# Shaping a minibinder for a cupin domain protein

The surface covered on this target, a cupin domain protein, combines strands, loops and a helical stretch, with both nonpolar and polar side chains. A 93-residue minibinder lies across it, mainly using its second and third helices.

Target sequence: MPFKNLDDIEEIDILPKIKVKFIHSKNMTLAYWNIQTGATFPNHSHPHEQVATMLEGEFEFKVGDEKRIMKEGDVAIVPPNVTHSGIALTDCNIIDVFFPTREDYVKLTGKNKKKN

Starting binder: NEKEELKRKFAQAQKEATVEALFHFIIFLRSFNLTPKEKAILKKVLEVFVAFSQMDDKINEEGGTGADKAEEARLLKEVLALMKQLVTSLLNR

Computed backbone of the complex, before any changes:
């Protein structure tokens, strides 16, 4: 089914003050983040390349040793295995694109769809 | 099987005891169908984990006082204890 509507996508309370909707394709995962002011993303890395686009708000984002306050329209590219973290200075909406598909996140969505 | 993977992943997270390792384990825990009681435990895990992560960031960025480092160690012990409660519940059902 190539057409989806975000209103039909399960919203997950993944961390305190952080909600996300995932869309998984064959090769990519998209994450639609809804983040409340003061929320923090813990320092972490993953082998997936990540491109984060700020749609609304101000988010202090650290990628490796570089830190920047990201605002509407800003884009951050996180290379594979680079440590990153962040804190929402306001309420934020962010779209992340991951390549390849985040299988760990796939397990969070539609878990009743897996065959055993 | 799923229970053996849970045991292995928890043991690894305990051994590494880093923000990153605990975060990855939390994501793994969220993949389970949790009972209401288990969801309540997970909520506490998340709250303590965020506090631990924030203290770890403070220490790494600003240099930590002895009190900061003691609080980080306390938060780490607390989050691991809560994770153990949740893991034990999952293994017993």
């Amino acid at each position: 089914m190539p057409f989806k509507n975000l209103d039909d996508i399960e919203e997950i309370d993944i961390l305190p003050k952080i909600k996300v909707k995932f869309i998984h394709s064959k090769n990519m995962t998209l994450a639609y983040w809804n983040i409340q002011t003061g929320a923090t993303f813990p320092n972490h890395s993953h082998p997936h390349e990540q491109v984060a686009t700020m749609l609304e708000g101000e988010f202090e984002f650290k990628v490796g040793d570089e830190k920047r306050i990201m605002k509407e329209g800003d884009v951050a590219i996180v290379p594979p295995n680079v440590t990153h973290s962040g804190i929402a200075l306001t309420d934020c909406n962010i779209i992340d694109v991951f390549f390849p598909t985040r299988e760990d996140y796939v397990k969070l969505t539609g878990k009743n769809k897996k065959k055993n | 099987n799923e229970k053996e993977e849970l045991k292995r992943k928890f043991a690894q997270a305990q051994k590494e005891a880093t923000v990153e390792a605990l975060f990855h384990f939390i994501i793994f825990l969220r993949s389970f169908n949790l009972t209401p009681k288990e969801k309540a435990i997970l909520k506490k895990v998340l709250e303590v984990f965020v506090a631990f992560s924030q203290m770890d960031d403070k220490i790494n960025e600003e240099g930590g006082t002895g009190a900061d480092k003691a609080e980080e160690a306390r938060l780490l012990k607390e989050v691991l204890a809560l994770m153990k409660q949740l893991v034990t519940s999952l293994l017993n059902r």

All structures and binding outcomes here are computed predictions, and none comes from an experiment. Every mutation is in the binder, and target residues are identified as such. Each variant is compared with the current lead, the best design up to that point.

## 1. What does I27K do in helix 2?

Predicted binding is greatly reduced. I27 rests against target I14, D104, Y105 and L108, whereas the lysine variant cannot be placed reliably. Burying a charge in this largely nonpolar patch is probably costly, even with an aspartate nearby.

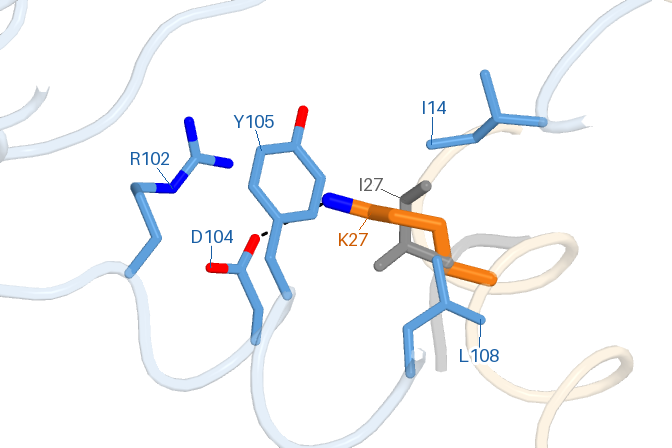
I27K with target I14, D104, Y105 and L108, showing the old side chain in gray, the new in orange and target residues in blue. Here and below, any dashes link polar atoms that lie close in one sampled model; the text counts only contacts that most of the models share.

## 2. How does S31D affect binding?

It is predicted to impair binding. S31, in helix 2, lies against target K107. Aspartate might seem a natural partner for that lysine, but the variant yields no dependable complex, so contacts cannot explain the loss.

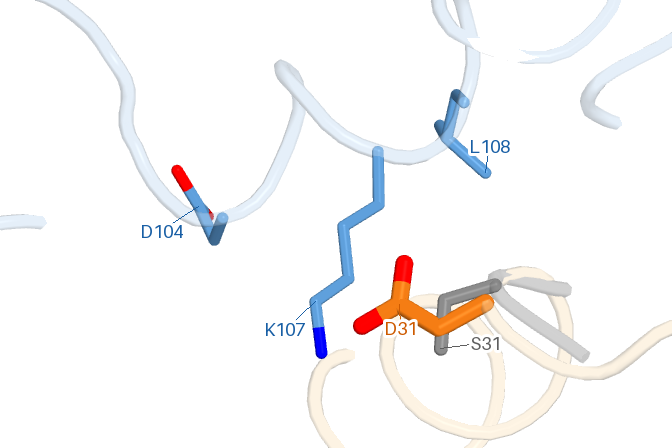
S31D beside target D104, K107 and L108.

## 3. What happens with E5H and V19F together?

The modelled interaction gets much weaker. E5 in helix 1 only grazes target K107, while V19 in helix 2 sits against target P42. With both mutations, the binder's placement is uncertain. Crowding by phenylalanine is plausible, but neither mutation is tested alone.

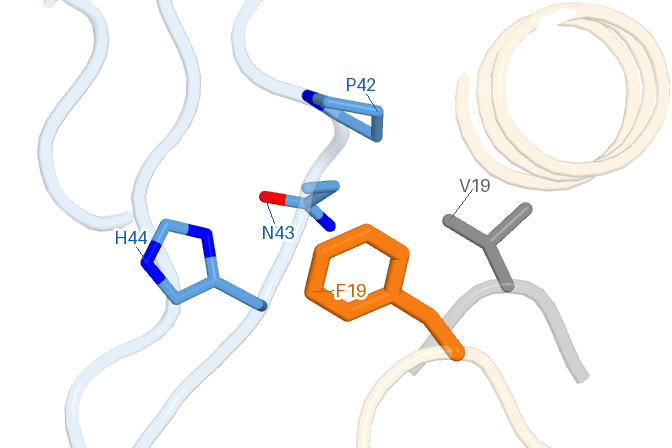
V19F near target P42, N43 and H44.

## 4. What follows from E20D?

Predicted binding is improved, and this variant becomes the current lead. E20, in helix 2, touches target H44 and S45, hydrogen bonding to the serine's side chain and backbone. D20 keeps just the H44 contact and the backbone bond, while binder E61 gains a salt bridge to target K62. The shorter, less flexible acid may hold that backbone bond at a lower cost.

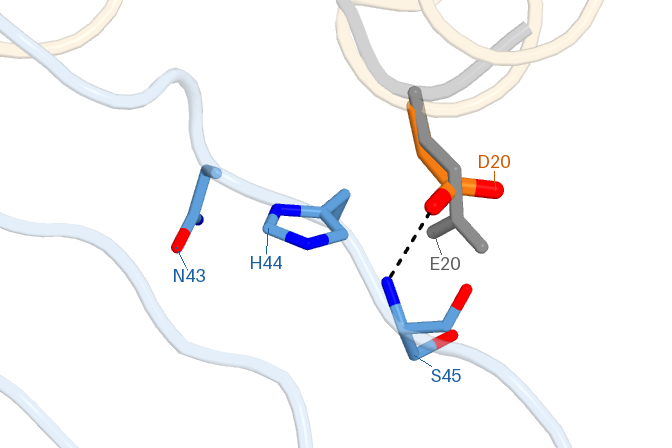
E20D alongside target N43, H44 and S45.

## 5. Does F32Q alter the interaction?

Predicted binding is essentially unchanged, and the mutation is not kept. F32, in a binder loop, merely brushes target K111, and glutamine finds no lasting partner. The ring seems to contribute little.

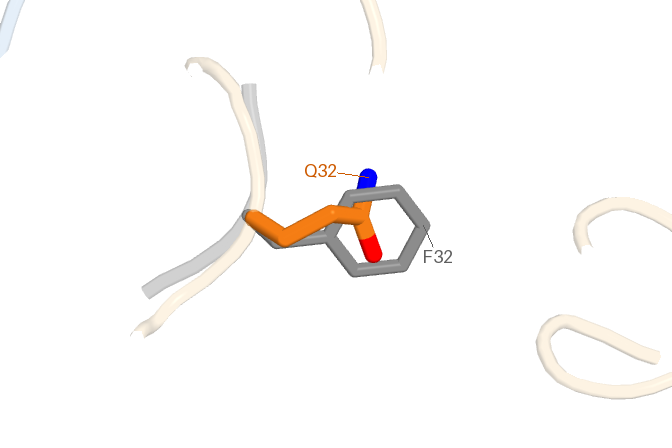
F32Q, with no target residue close enough to draw.

## 6. What does pairing F32Q with L46K do?

The pair is predicted to boost binding, and both mutations carry forward. Q32 again makes no steady contact. In helix 3, L46 touches only target P16, but K46 extends along target I14, L15 and P16 and hydrogen bonds to the backbone of D13 and I14.

Neighboring contacts shift: binder F23 gains target I14, binder I27 and R30 gain contact with target L108, and they lose target D104 and I14, respectively. Since F32Q alone is neutral, L46K probably supplies the gain, its carbon chain covering nonpolar surface while its amino group reaches backbone carbonyls.

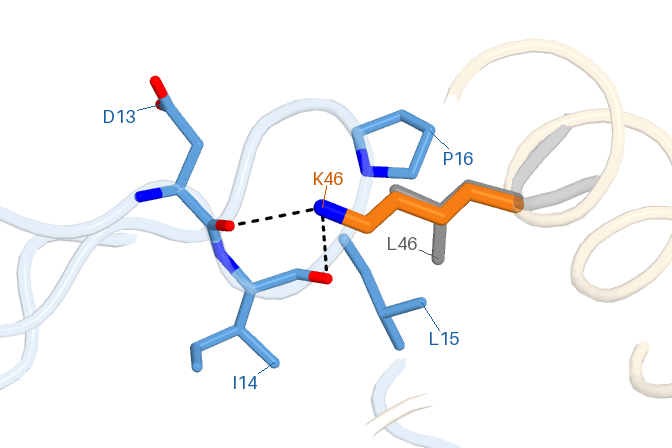
L46K beside target D13, I14, L15 and P16.

## 7. How does V19I fare?

This variant is predicted to bind more weakly. Valine and isoleucine both meet target P42 and N43, so the contacts leave the loss unexplained. There may be little room for a larger side chain, which would also fit the variant containing V19F.

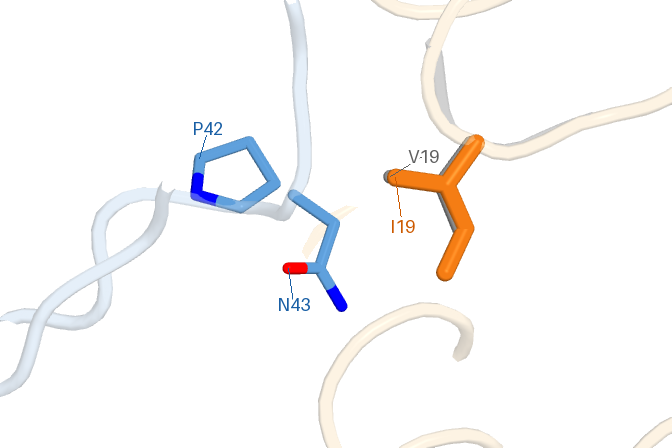
V19I next to target P42 and N43.

## 8. What is the effect of D20L?

It is predicted to diminish binding sharply. D20 touches target H44 and hydrogen bonds to the backbone of target S45, while the leucine variant has no trustworthy bound arrangement. Leucine's side chain cannot accept that bond, which likely leaves a backbone group unsatisfied.

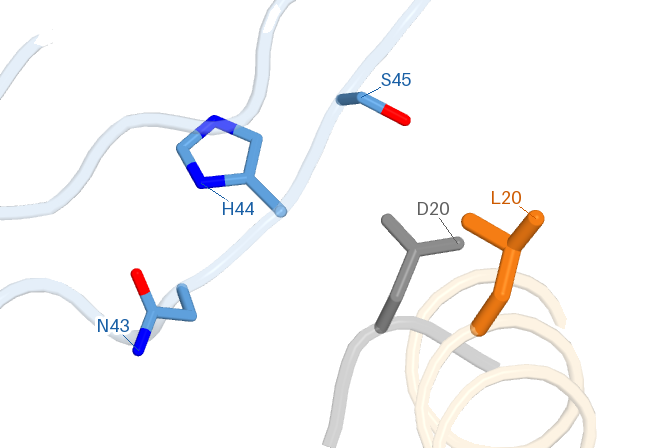
D20L, laid onto the earlier design's pose, with target N43, H44 and S45.

## 9. What comes of S31T?

Predicted binding is reduced. Threonine retains serine's contact with target K107 and adds target L108, so no lost contact explains the result. Together with S31D, this suggests that the position prefers a very small side chain.

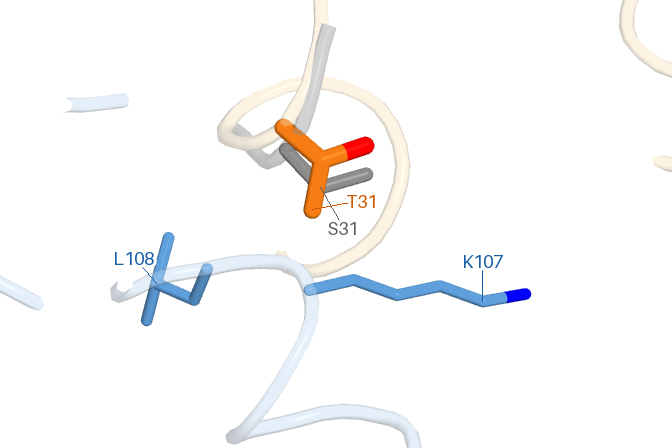
S31T near target K107 and L108.

## 10. How does the interface respond to R30I?

The modelled interaction gets much stronger, making this variant the current lead. Before the mutation, R30 in helix 2 leans only on target L108, whereas I30 spans target I14 and L108. A compact hydrocarbon probably suits these two nonpolar residues better than a long, charged arginine.

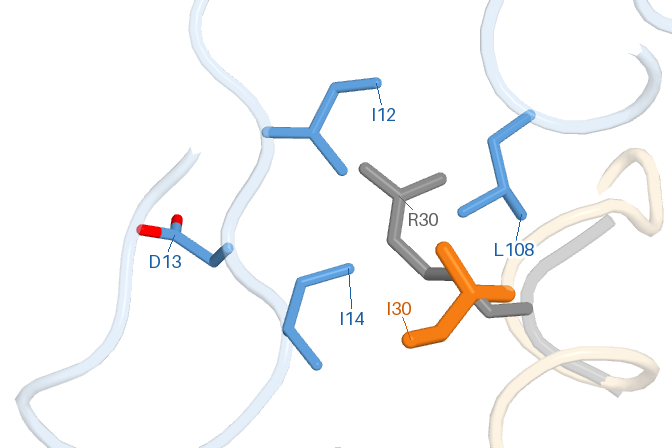
R30I among target I12, D13, I14 and L108.

## 11. Does E61A make a difference?

Predicted binding stays about the same, so E61 remains. This helix 3 glutamate forms a salt bridge with target K67, and alanine has no stable contact. The ion pair may be worth little because water competes for both charges.

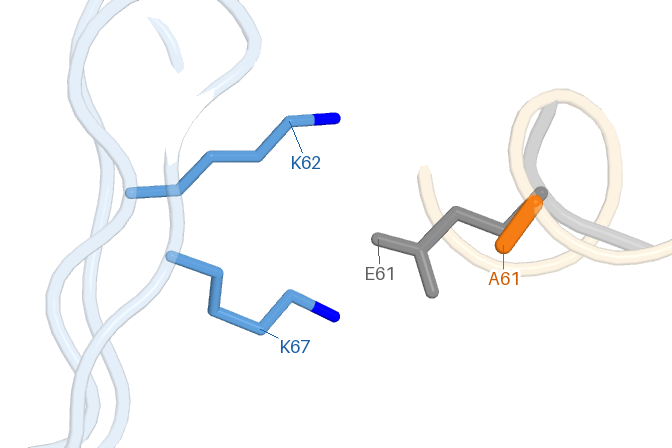
E61A with target K62 and K67.

## 12. What happens with K46I?

It is predicted to impair binding severely. Isoleucine still meets target L15 and P16, but loses lysine's contact with target I14 and its hydrogen bonds to the D13 and I14 backbone. Binder F23 also loses target I14. Like the original leucine, isoleucine lacks the reach and polar tip that appear useful here.

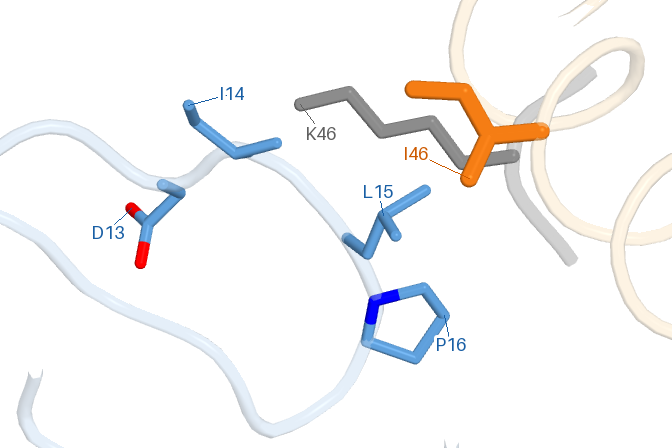
K46I alongside target D13, I14, L15 and P16.

## 13. What does F23L do in helix 2?

The modelled interaction gets weaker. F23 nestles among target I14, L15, F41, P42 and H44, of which leucine reaches only H44. Binder I27 also loses target I14, while binder S53 gains target P42. Leucine is hydrophobic but seems too small to fill the ring's space.

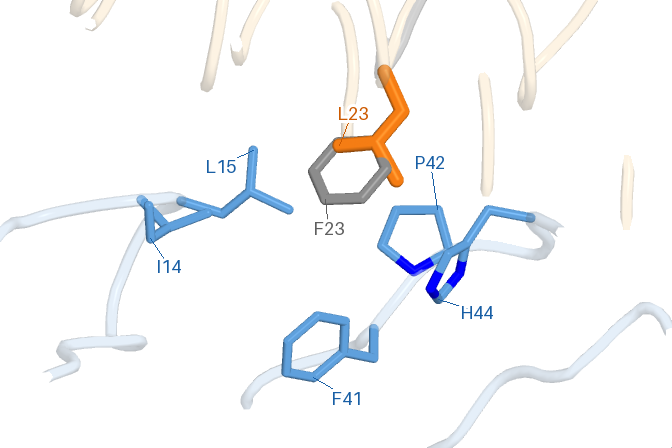
F23L among target I14, L15, F41, P42 and H44.

## 14. How does E2K affect the design?

Predicted binding is effectively unchanged, and the current lead stands. Neither side chain at this helix 1 position engages the target consistently, which probably explains why reversing the charge matters so little.

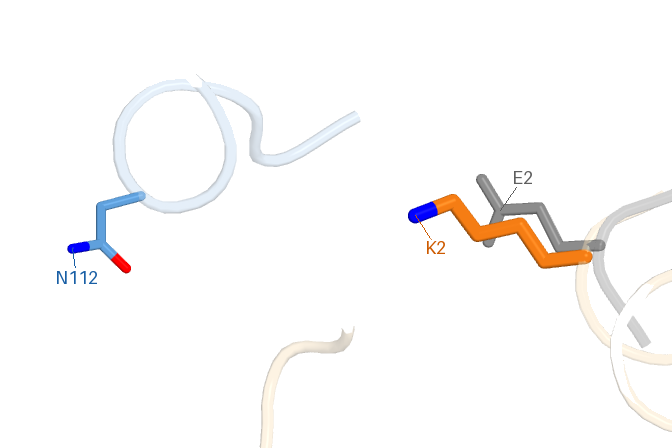
E2K and target N112.

## 15. What follows from F23S?

The variant is predicted to bind far more weakly. Serine gives up the ring's contacts with target I14, L15, F41 and P42 and only skims H44, although binder S53 again picks up target P42. The drop exceeds that for leucine, consistent with a larger unfilled space.

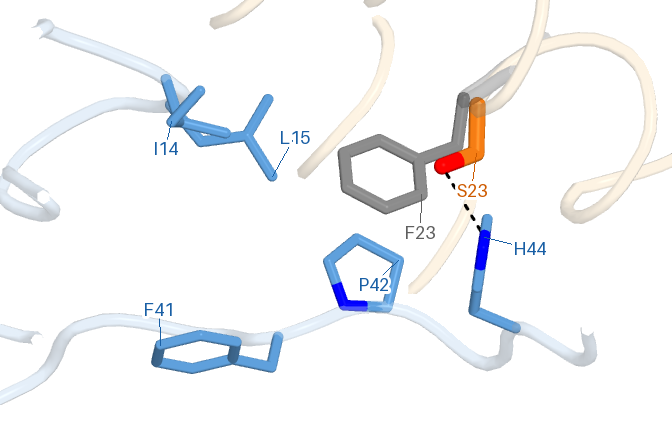
F23S with target I14, L15, F41, P42 and H44.

## 16. What do F49W and S53L do together?

They are predicted to diminish binding greatly. In helix 3, W49 keeps the phenylalanine's contacts with target L15 and P42. L53 presses against target T40 and P42, where serine hardly reaches P42.

Elsewhere, binder H24 loses its hydrogen bond to the target S45 backbone, and binder Q54 loses both its hydrogen bond and its packing with target T40. The added bulk may displace the helices, though the effect cannot be assigned to either mutation.

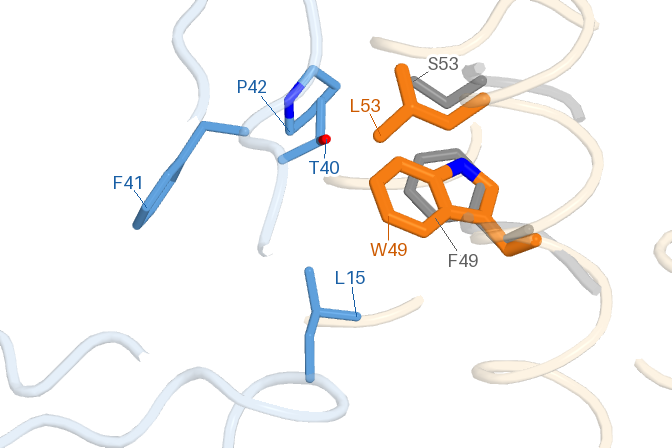
F49W and S53L near target L15, T40, F41 and P42.

## 17. How does I30M fare with A70K?

Predicted binding is about level, and neither mutation is kept. Methionine touches target I14 and L108 as isoleucine does, although binder I27 loses target Y105. Position 70, in helix 4, has no persistent contact before or after. Position 30 thus appears to accept another nonpolar side chain, though I30M is not tested alone.

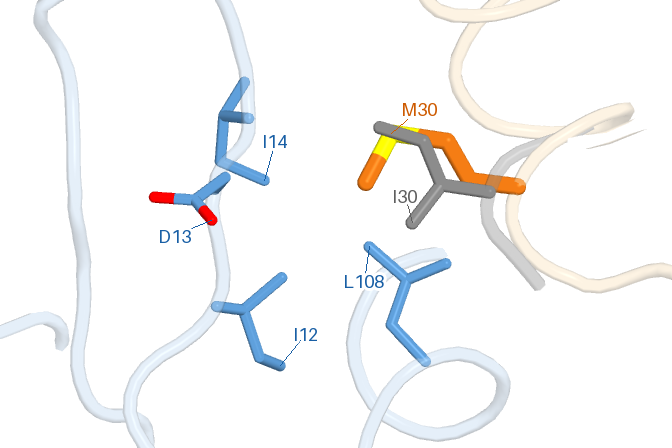
I30M beside target I12, D13, I14 and L108.

## What this target wants from a binder

The best design is variant 10, which carries E20D, R30I, F32Q and L46K and is predicted to bind far more tightly than the starting binder.

Final sequence: NEKEELKRKFAQAQKEATVDALFHFIIFLISQNLTPKEKAILKKVKEVFVAFSQMDDKINEEGGTGADKAEEARLLKEVLALMKQLVTSLLNR

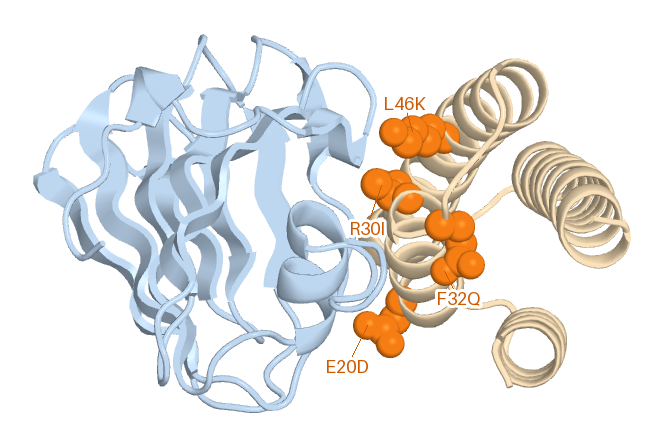
The final complex, with the target pale blue, the binder pale orange and side chains that differ from the start as orange spheres.

The predictions favor a nonpolar center on binder helix 2. Phenylalanine at 23 fits among target I14, L15, F41, P42 and H44. Isoleucine at 27 and isoleucine, or perhaps methionine, at 30 cover target I14 and L108.

Around that center, they favor polar side chains that reach the target's backbone: aspartate at 20 for target S45, and lysine at 46 for target D13 and I14. Binder H24 and Q54 also form hydrogen bonds, though neither is tested directly. Mutations at binder positions 2, 32 and 61 make little predicted difference.

The modelled results argue against placing a charge at 27, shrinking F23, or replacing D20 or K46 with a hydrocarbon side chain. They also favor keeping V19 and S31 small, and not enlarging positions 49 and 53 together.